Target, GMP synthase [glutamine-hydrolyzing] from Phycisphaeraceae: MAIVVTEHHPLETAARLGEILRDHGHRLRVVKLHAGDSLPEDLDNIDGLVSMGGPMGVAETDQHDWIEPEMAFIKQAHDAGLPVTGICLGAQLIAKALGGEVATMDQPEIGWGEVETSFFGTVDPILFGVPWKTPQFHAHGDEVTKCPPGGTPIPLMSTKACKAQAFRVGMTTYGFQFHFEWNRELIGTFLETFKDWVTRSGFDADRVRSECDSRYDLYRHIGDRLCENLSTLVYPLDKRRSA

Starting nanobody (both chains are numbered sequentially): QVQLVESGGGLVQAGDSLRLSCAASGRTVSDYYMAWFRQAPGKEREFVAAITAGGRTTYYADSVRGRFTISKDNAKNTVNLRMNSLKSEDTAIYYCAAVKFVPAGSHKIPGIYDYWGQGTQVTVSS

Computed backbone of the complex, before any changes:
Amino acid sequence: MAIVVTEHHPLETAARLGEILRDHGHRLRVVKLHAGDSLPEDLDNIDGLVSMGGPMGVAETDQHDWIEPEMAFIKQAHDAGLPVTGICLGAQLIAKALGGEVATMDQPEIGWGEVETSFFGTVDPILFGVPWKTPQFHAHGDEVTKCPPGGTPIPLMSTKACKAQAFRVGMTTYGFQFHFEWNRELIGTFLETFKDWVTRSGFDADRVRSECDSRYDLYRHIGDRLCENLSTLVYPLDKRRSA
Amino acid sequence: QVQLVESGGGLVQAGDSLRLSCAASGRTVSDYYMAWFRQAPGKEREFVAAITAGGRTTYYADSVRGRFTISKDNAKNTVNLRMNSLKSEDTAIYYCAAVKFVPAGSHKIPGIYDYWGQGTQVTVSS
Repeated sequence: MAIVVTEHHPLETAARLGEILRDHGHRLRVVKLHAGDSLPEDLDNIDGLVSMGGPMGVAETDQHDWIEPEMAFIKQAHDAGLPVTGICLGAQLIAKALGGEVATMDQPEIGWGEVETSFFGTVDPILFGVPWKTPQFHAHGDEVTKCPPGGTPIPLMSTKACKAQAFRVGMTTYGFQFHFEWNRELIGTFLETFKDWVTRSGFDADRVRSECDSRYDLYRHIGDRLCENLSTLVYPLDKRRSA
Repeated sequence: QVQLVESGGGLVQAGDSLRLSCAASGRTVSDYYMAWFRQAPGKEREFVAAITAGGRTTYYADSVRGRFTISKDNAKNTVNLRMNSLKSEDTAIYYCAAVKFVPAGSHKIPGIYDYWGQGTQVTVSS
């Protein structure tokens, strides 16, 4: 039995979420869609799904032949009651697959920013031990503009720029628009690799990198708490045995 | 290198249609994410429409949605903008732009595009 992890870019792995899932005894099956790997044909021996980030747009199905199949797989897993988590692009794929809407922002959200918890976030167990304002890392130009039906009346977390920073659909499907899973090295590599995009979008890549010195430690501790909550509450080993 | 040359601009009356064309040389349009931007006097350059390299996914500014259509013609190596129901507010210099890669959500940002044409004037009189 394994959790399927879909990857869309070499840099955007499960990172600390993957490490913490493995530390809790979960087996991960990585599917590198950007490298031509095929999705599983069915849900046999699958405990859940984690969909990672990437620089692709959900609407660009003519550019990436894996988008429609992945959305179908997400819906299949969700409808079967399997846990599903999406980060960044993965959150947008979940939203689109389950009846939400995704659209382009007027201005990308890039760098360090505080994510605020809504009332519905304060009562969701996934945010246990997560402060109501938390510094997180942002790297997106699209956003979920309408969350799927079957969740809370408003999203679990937001920023001023993006209303749907975290959302739930049904019992165990979660989307997170921000990155909580990246380590310091990956943040640095992202800023180097995408420096032109960051700069052309109007952000100062060097300033964002220097802010790691004051922001990263708290960011990491809060992100590790979120990874622990996901691993124990959304992907518990006991649920895998009952399935 | 890609060189882009716009054509098809002119003076028209409100309600008319106009078709802009952007001819590419050096590389095929099928390799590039292509867009149209416009700039009215005293205003910043604004996004109009974009089309993916594959040619089937398109984006439009809200002000032109339903009136303008972007398309590619691979045989002629052009990107076209068909403009229907023109309004005086559509008066601007229209620019064609190209880039190989656009991170999601960035197609509206002029600075993302590597190659630009010199522009063609569209004037809509009432």

All structures and binding effects here are computed, not measured.

## Round 1

What does I112→M in the binder's CDR3 do?

Prediction: It is expected to enhance affinity and becomes the running best. Like isoleucine, methionine rests against target W197 and R200, with a backbone hydrogen bond to R200. Binder A104 loses touch with target M56, so the contacts do not explain the gain.

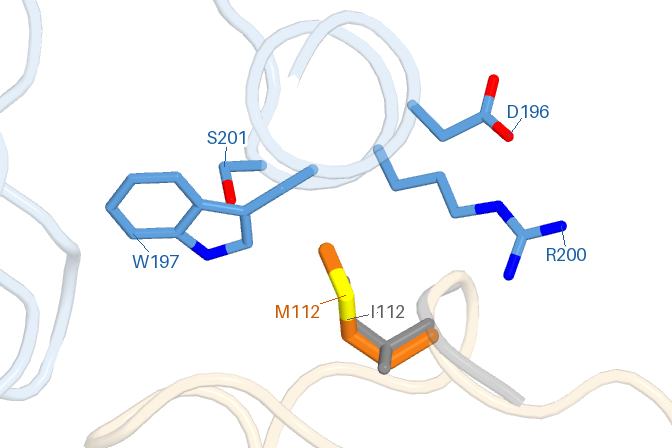
I112→M near target W197 and R200, with the old side chain gray, the new orange and the target blue. In every panel, a dashed line is a polar contact in that particular model; the discussion ignores those that don't recur across predictions.

## Round 2

How does T57→E in CDR2 fare?

Prediction: The predicted effect is strongly negative. Threonine hydrogen-bonds to target D62 and the A59 backbone, and lies against A59 and E60. Glutamate keeps only the A59 packing, and binder Y33 and T52 lose contacts too. A longer, negative side chain probably suits this acidic loop poorly.

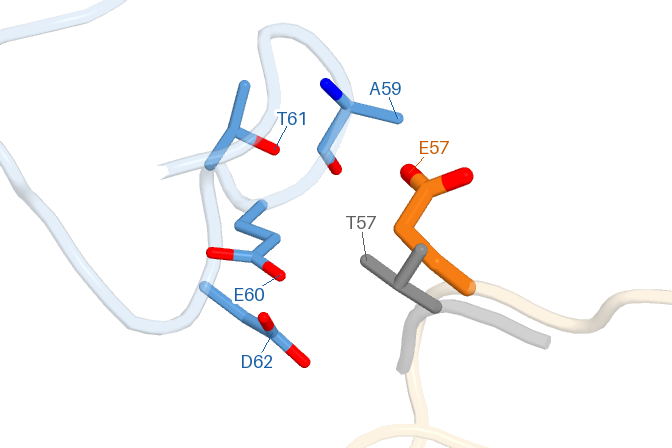
T57→E beside target A59, E60 and D62.

## Round 3

What follows from A104→N with K108→Y in CDR3?

Prediction: The pair is predicted to diminish binding. Asparagine keeps the backbone bond to target P55 and adds contacts with M56, Q92 and D142. Tyrosine trades lysine's salt bridge with target D106 for a hydrogen bond to its backbone. The lost charge pairing may outweigh the additions.

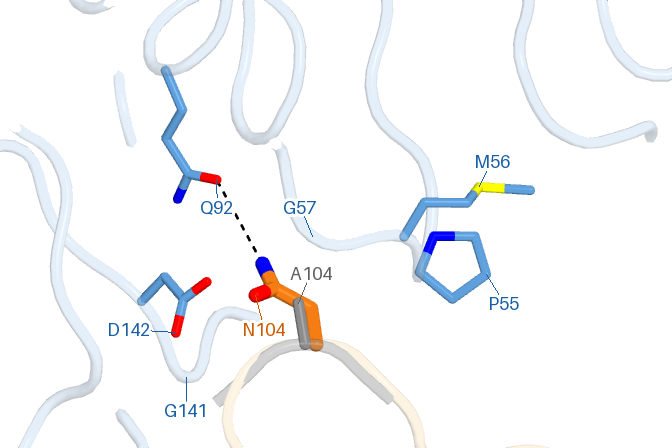
A104→N among target P55, M56, Q92 and D142.

## Round 4

What about F101→W with G105→E in CDR3?

Prediction: Together they are predicted to be highly damaging. F101 lies against target P55, and G105's backbone bonds to target D142. The variant cannot be placed reliably, so crowding, or repulsion from D142, is only a guess.

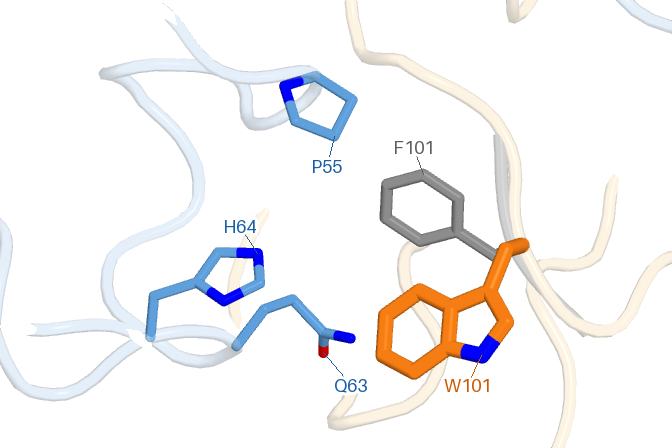
F101→W near target P55, overlaid on the earlier pose.

## Round 5

How do Y33→Q in CDR1 and K108→Q in CDR3 affect binding?

Prediction: They are expected to reduce affinity sharply. Q33 loses tyrosine's hydrogen bond and packing with target E60, while Q108 replaces the salt bridge to target D106 with bonds to the M105 and D106 backbone. CDR2 contacts also thin out. Either swap could be responsible.

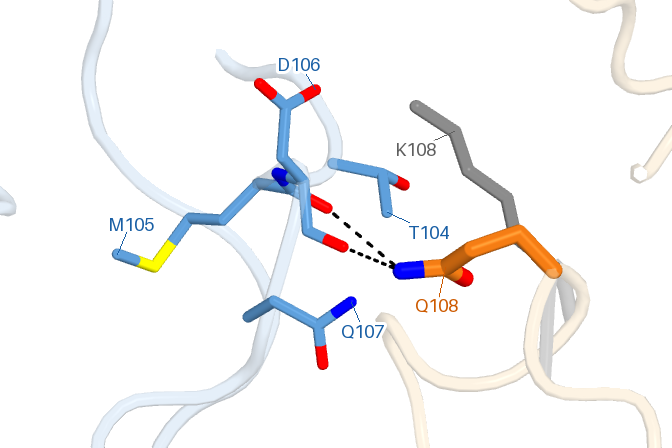
K108→Q beside target T104, M105 and D106.

## Round 6

What happens with P103→Y and A104→G in CDR3?

Prediction: The combination is predicted to be deleterious. Proline touches target W197, whereas tyrosine also reaches P55, F190 and F194. Glycine preserves the backbone bond to P55. Binder F101 loses its P55 contact, suggesting that the added ring disturbs the loop.

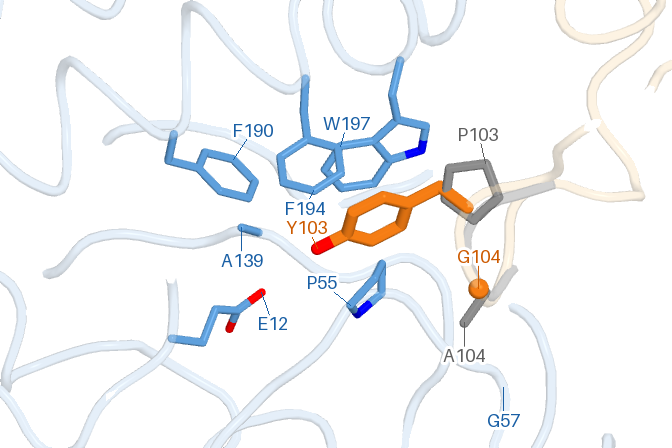
P103→Y and A104→G near target P55, F190, F194 and W197.

## Round 7

What do S106→R and Y113→F do in CDR3?

Prediction: They are predicted to diminish binding greatly. Serine hydrogen-bonds to target W197, while Y113 only grazes target R200. No dependable binding position emerges for the variant. Arginine may be too large for serine's place, though neither swap is tested alone.

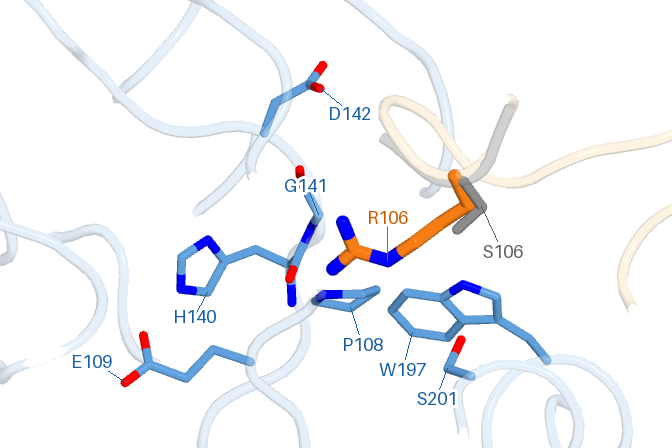
S106→R near target D142 and W197, overlaid on the earlier pose.

## Round 8

How does CDR3 respond to F101→Y with G105→L?

Prediction: The predicted effect is negative. Neither new residue holds a lasting contact, so the packing on target P55 and the backbone bond to D142 disappear. Binder Y33 and T52 also lose packing on target E60. Extra bulk may shift the binder.

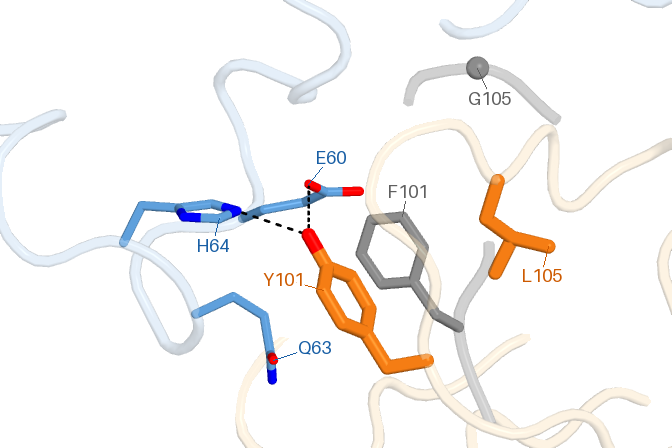
F101→Y and G105→L with target E60, Q63 and H64, the old binder overlaid on the new pose.

## Round 9

What comes of T57→Y with Y59→E in CDR2?

Prediction: A large drop in affinity is expected. Y57 retains only packing on target A59, losing threonine's hydrogen bonds. E59 gives up tyrosine's bond and packing with target E60, and plausibly repels that residue.

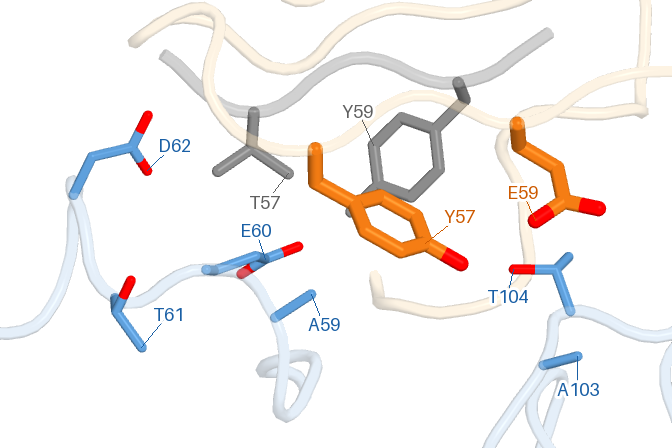
T57→Y and Y59→E beside target A59, E60 and D62.

## Round 10

What does G54→A in CDR2 do?

Prediction: It is predicted to boost binding and joins the running best. Alanine keeps the backbone bond to target Q63 and adds packing against D62, whose backbone partner shifts from binder G55 to T57. The added methyl group probably fills a small gap.

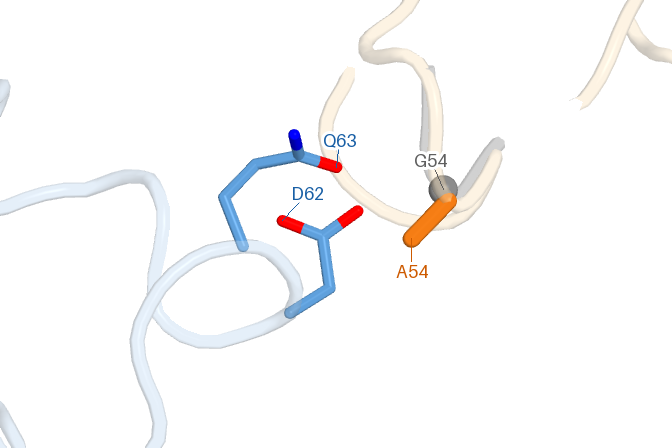
G54→A beside target D62 and Q63.

## Round 11

How does S106→P in CDR3 fare?

Prediction: The swap is predicted to be severely deleterious. Proline touches target W197 but cannot reproduce serine's hydrogen bond, and minor contacts gained nearby do not compensate. The hydroxyl likely matters, and proline may also constrain the backbone.

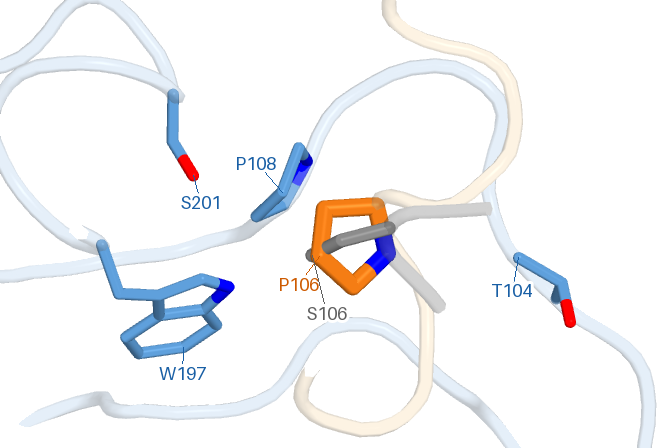
S106→P near target P108, W197 and S201.

## Round 12

What about F101→R with S106→K in CDR3?

Prediction: The predicted effect is strongly negative. Long, charged side chains replace the ring against target P55 and the hydroxyl bonded to target W197. The modelled complex is too uncertain to show which change matters.

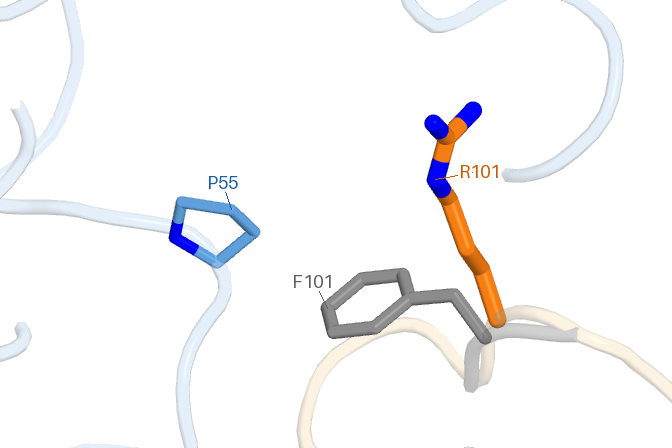
F101→R near target P55, overlaid on the earlier pose.

## Round 13

What follows from Y33→R in CDR1?

Prediction: It is predicted to be neutral, and the running best keeps tyrosine. Arginine exchanges a hydrogen bond to target E60, plus packing on E60 and Q63, for a salt bridge with E60. The two arrangements seem about equivalent.

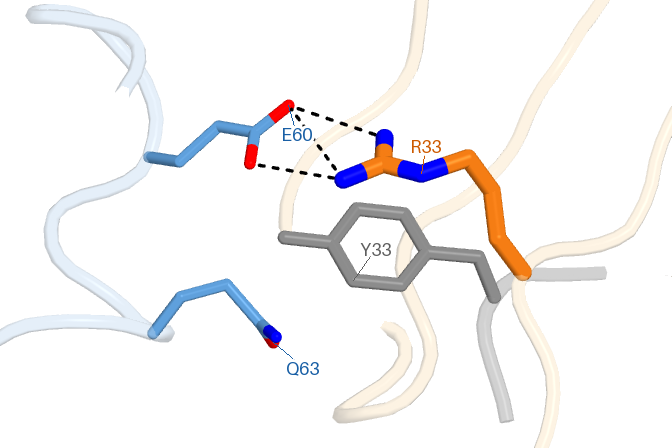
Y33→R facing target E60 and Q63.

## Round 14

How does T52→H in CDR2 affect binding?

Prediction: Histidine is expected to reduce affinity. It still lies against target E60 and Q63 but lacks threonine's hydrogen bond to D62. Binder Y33 and A54 lose packing, perhaps because the ring crowds them.

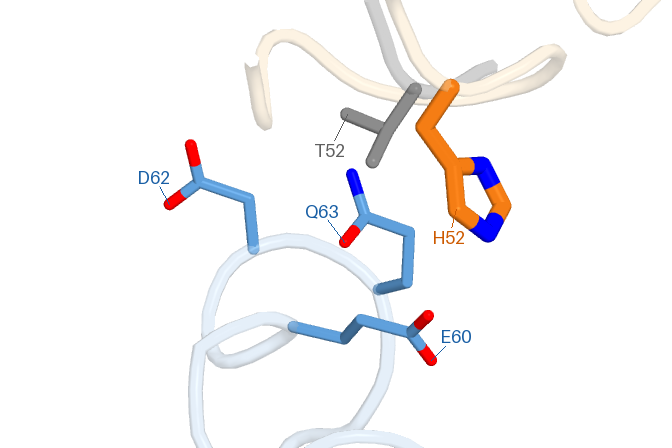
T52→H among target E60, D62 and Q63.

## Round 15

What happens with A104→G and G111→N in CDR3?

Prediction: The pair is predicted to be beneficial, and both swaps enter the running best. G104 maintains the backbone bond to target P55. N111 keeps its backbone bond to target R200 and now packs against it, while binder M112 reaches target S201. This extra packing may help, but neither swap can be credited alone.

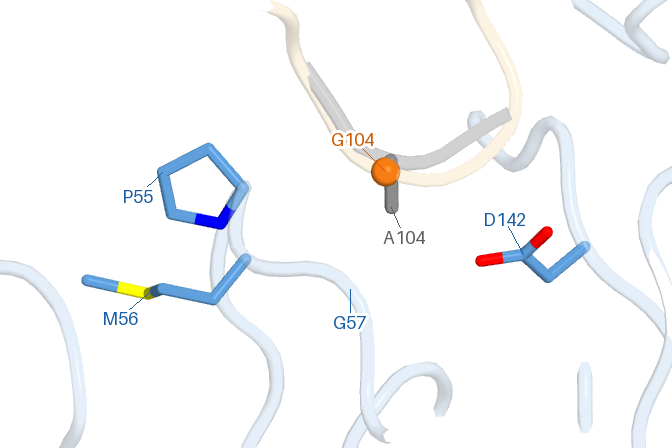
A104→G near target P55, M56 and D142.

## Round 16

What do P103→I and I109→F do in CDR3?

Prediction: They are predicted to diminish binding. I103 adds target P55 and F194 to proline's W197 contact. F109 keeps target P108 but trades S201 for D106, and binder N111 stops packing on target R200. The larger residues may unsettle the loop's fit against the helix.

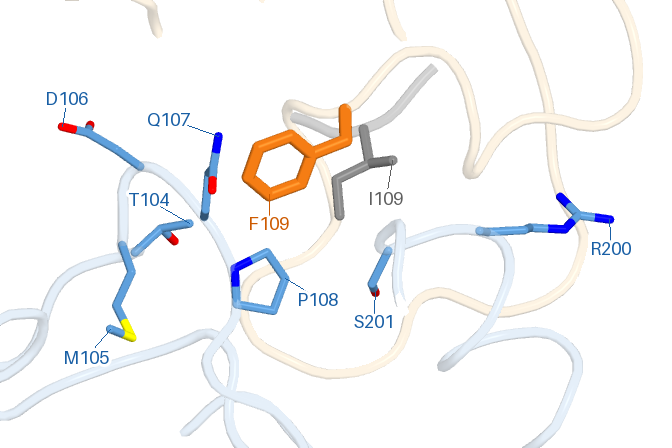
I109→F near target D106, P108 and S201.

## Round 17

How does T52→R in CDR2 fare?

Prediction: It is predicted to be very damaging. Arginine gains a salt bridge with target E60 but loses the D62 hydrogen bond and Q63 packing. Binder Y33 loses its hold on E60, and A54 its bond to Q63. As with histidine, a larger residue seems to disrupt its neighbours.

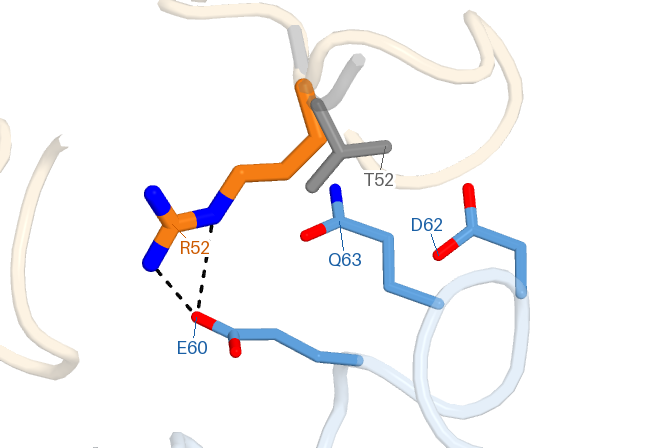
T52→R among target E60, D62 and Q63.

## What the target wants

The best design carries I112→M, G54→A, A104→G and G111→N. It is predicted to bind far better than the starting nanobody, with a confidently modelled interface.

Final sequence: QVQLVESGGGLVQAGDSLRLSCAASGRTVSDYYMAWFRQAPGKEREFVAAITAAGRTTYYADSVRGRFTISKDNAKNTVNLRMNSLKSEDTAIYYCAAVKFVPGGSHKIPNMYDYWGQGTQVTVSS

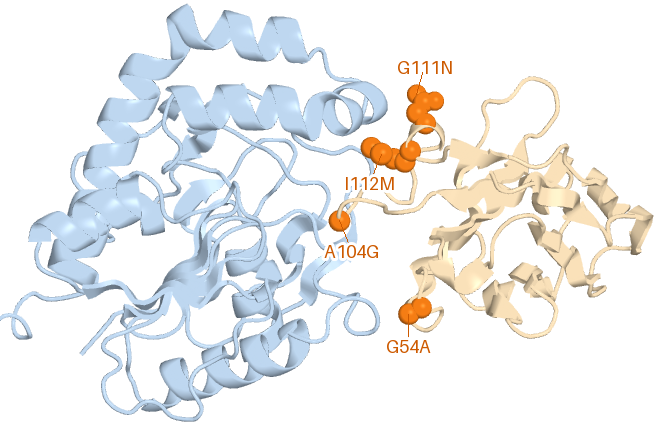
The final complex, with the target pale blue, the binder pale orange and changed side chains as orange spheres.

At the target's acidic loop around E60, D62 and Q63, the predictions favor small hydrogen-bonding threonines at binder positions 52 and 57, alanine at 54, tyrosine at 59, and tyrosine or arginine at 33.

In CDR3, they favor serine at 106 for its bond to target W197, and methionine at 112 against the helix bearing W197, R200 and S201. Evidence from paired swaps is less direct, but supports binder F101 and G104 at target P55, G105 at D142, P103 at W197, K108 at D106, I109 at P108 and N111 at R200.

The predictions argue against acidic residues facing the acidic loop, bulk at binder positions 52, 57 and probably 103 and 105, and replacing S106. They favor modest additions that preserve the hydrogen-bond network over new contacts made at a neighbour's expense.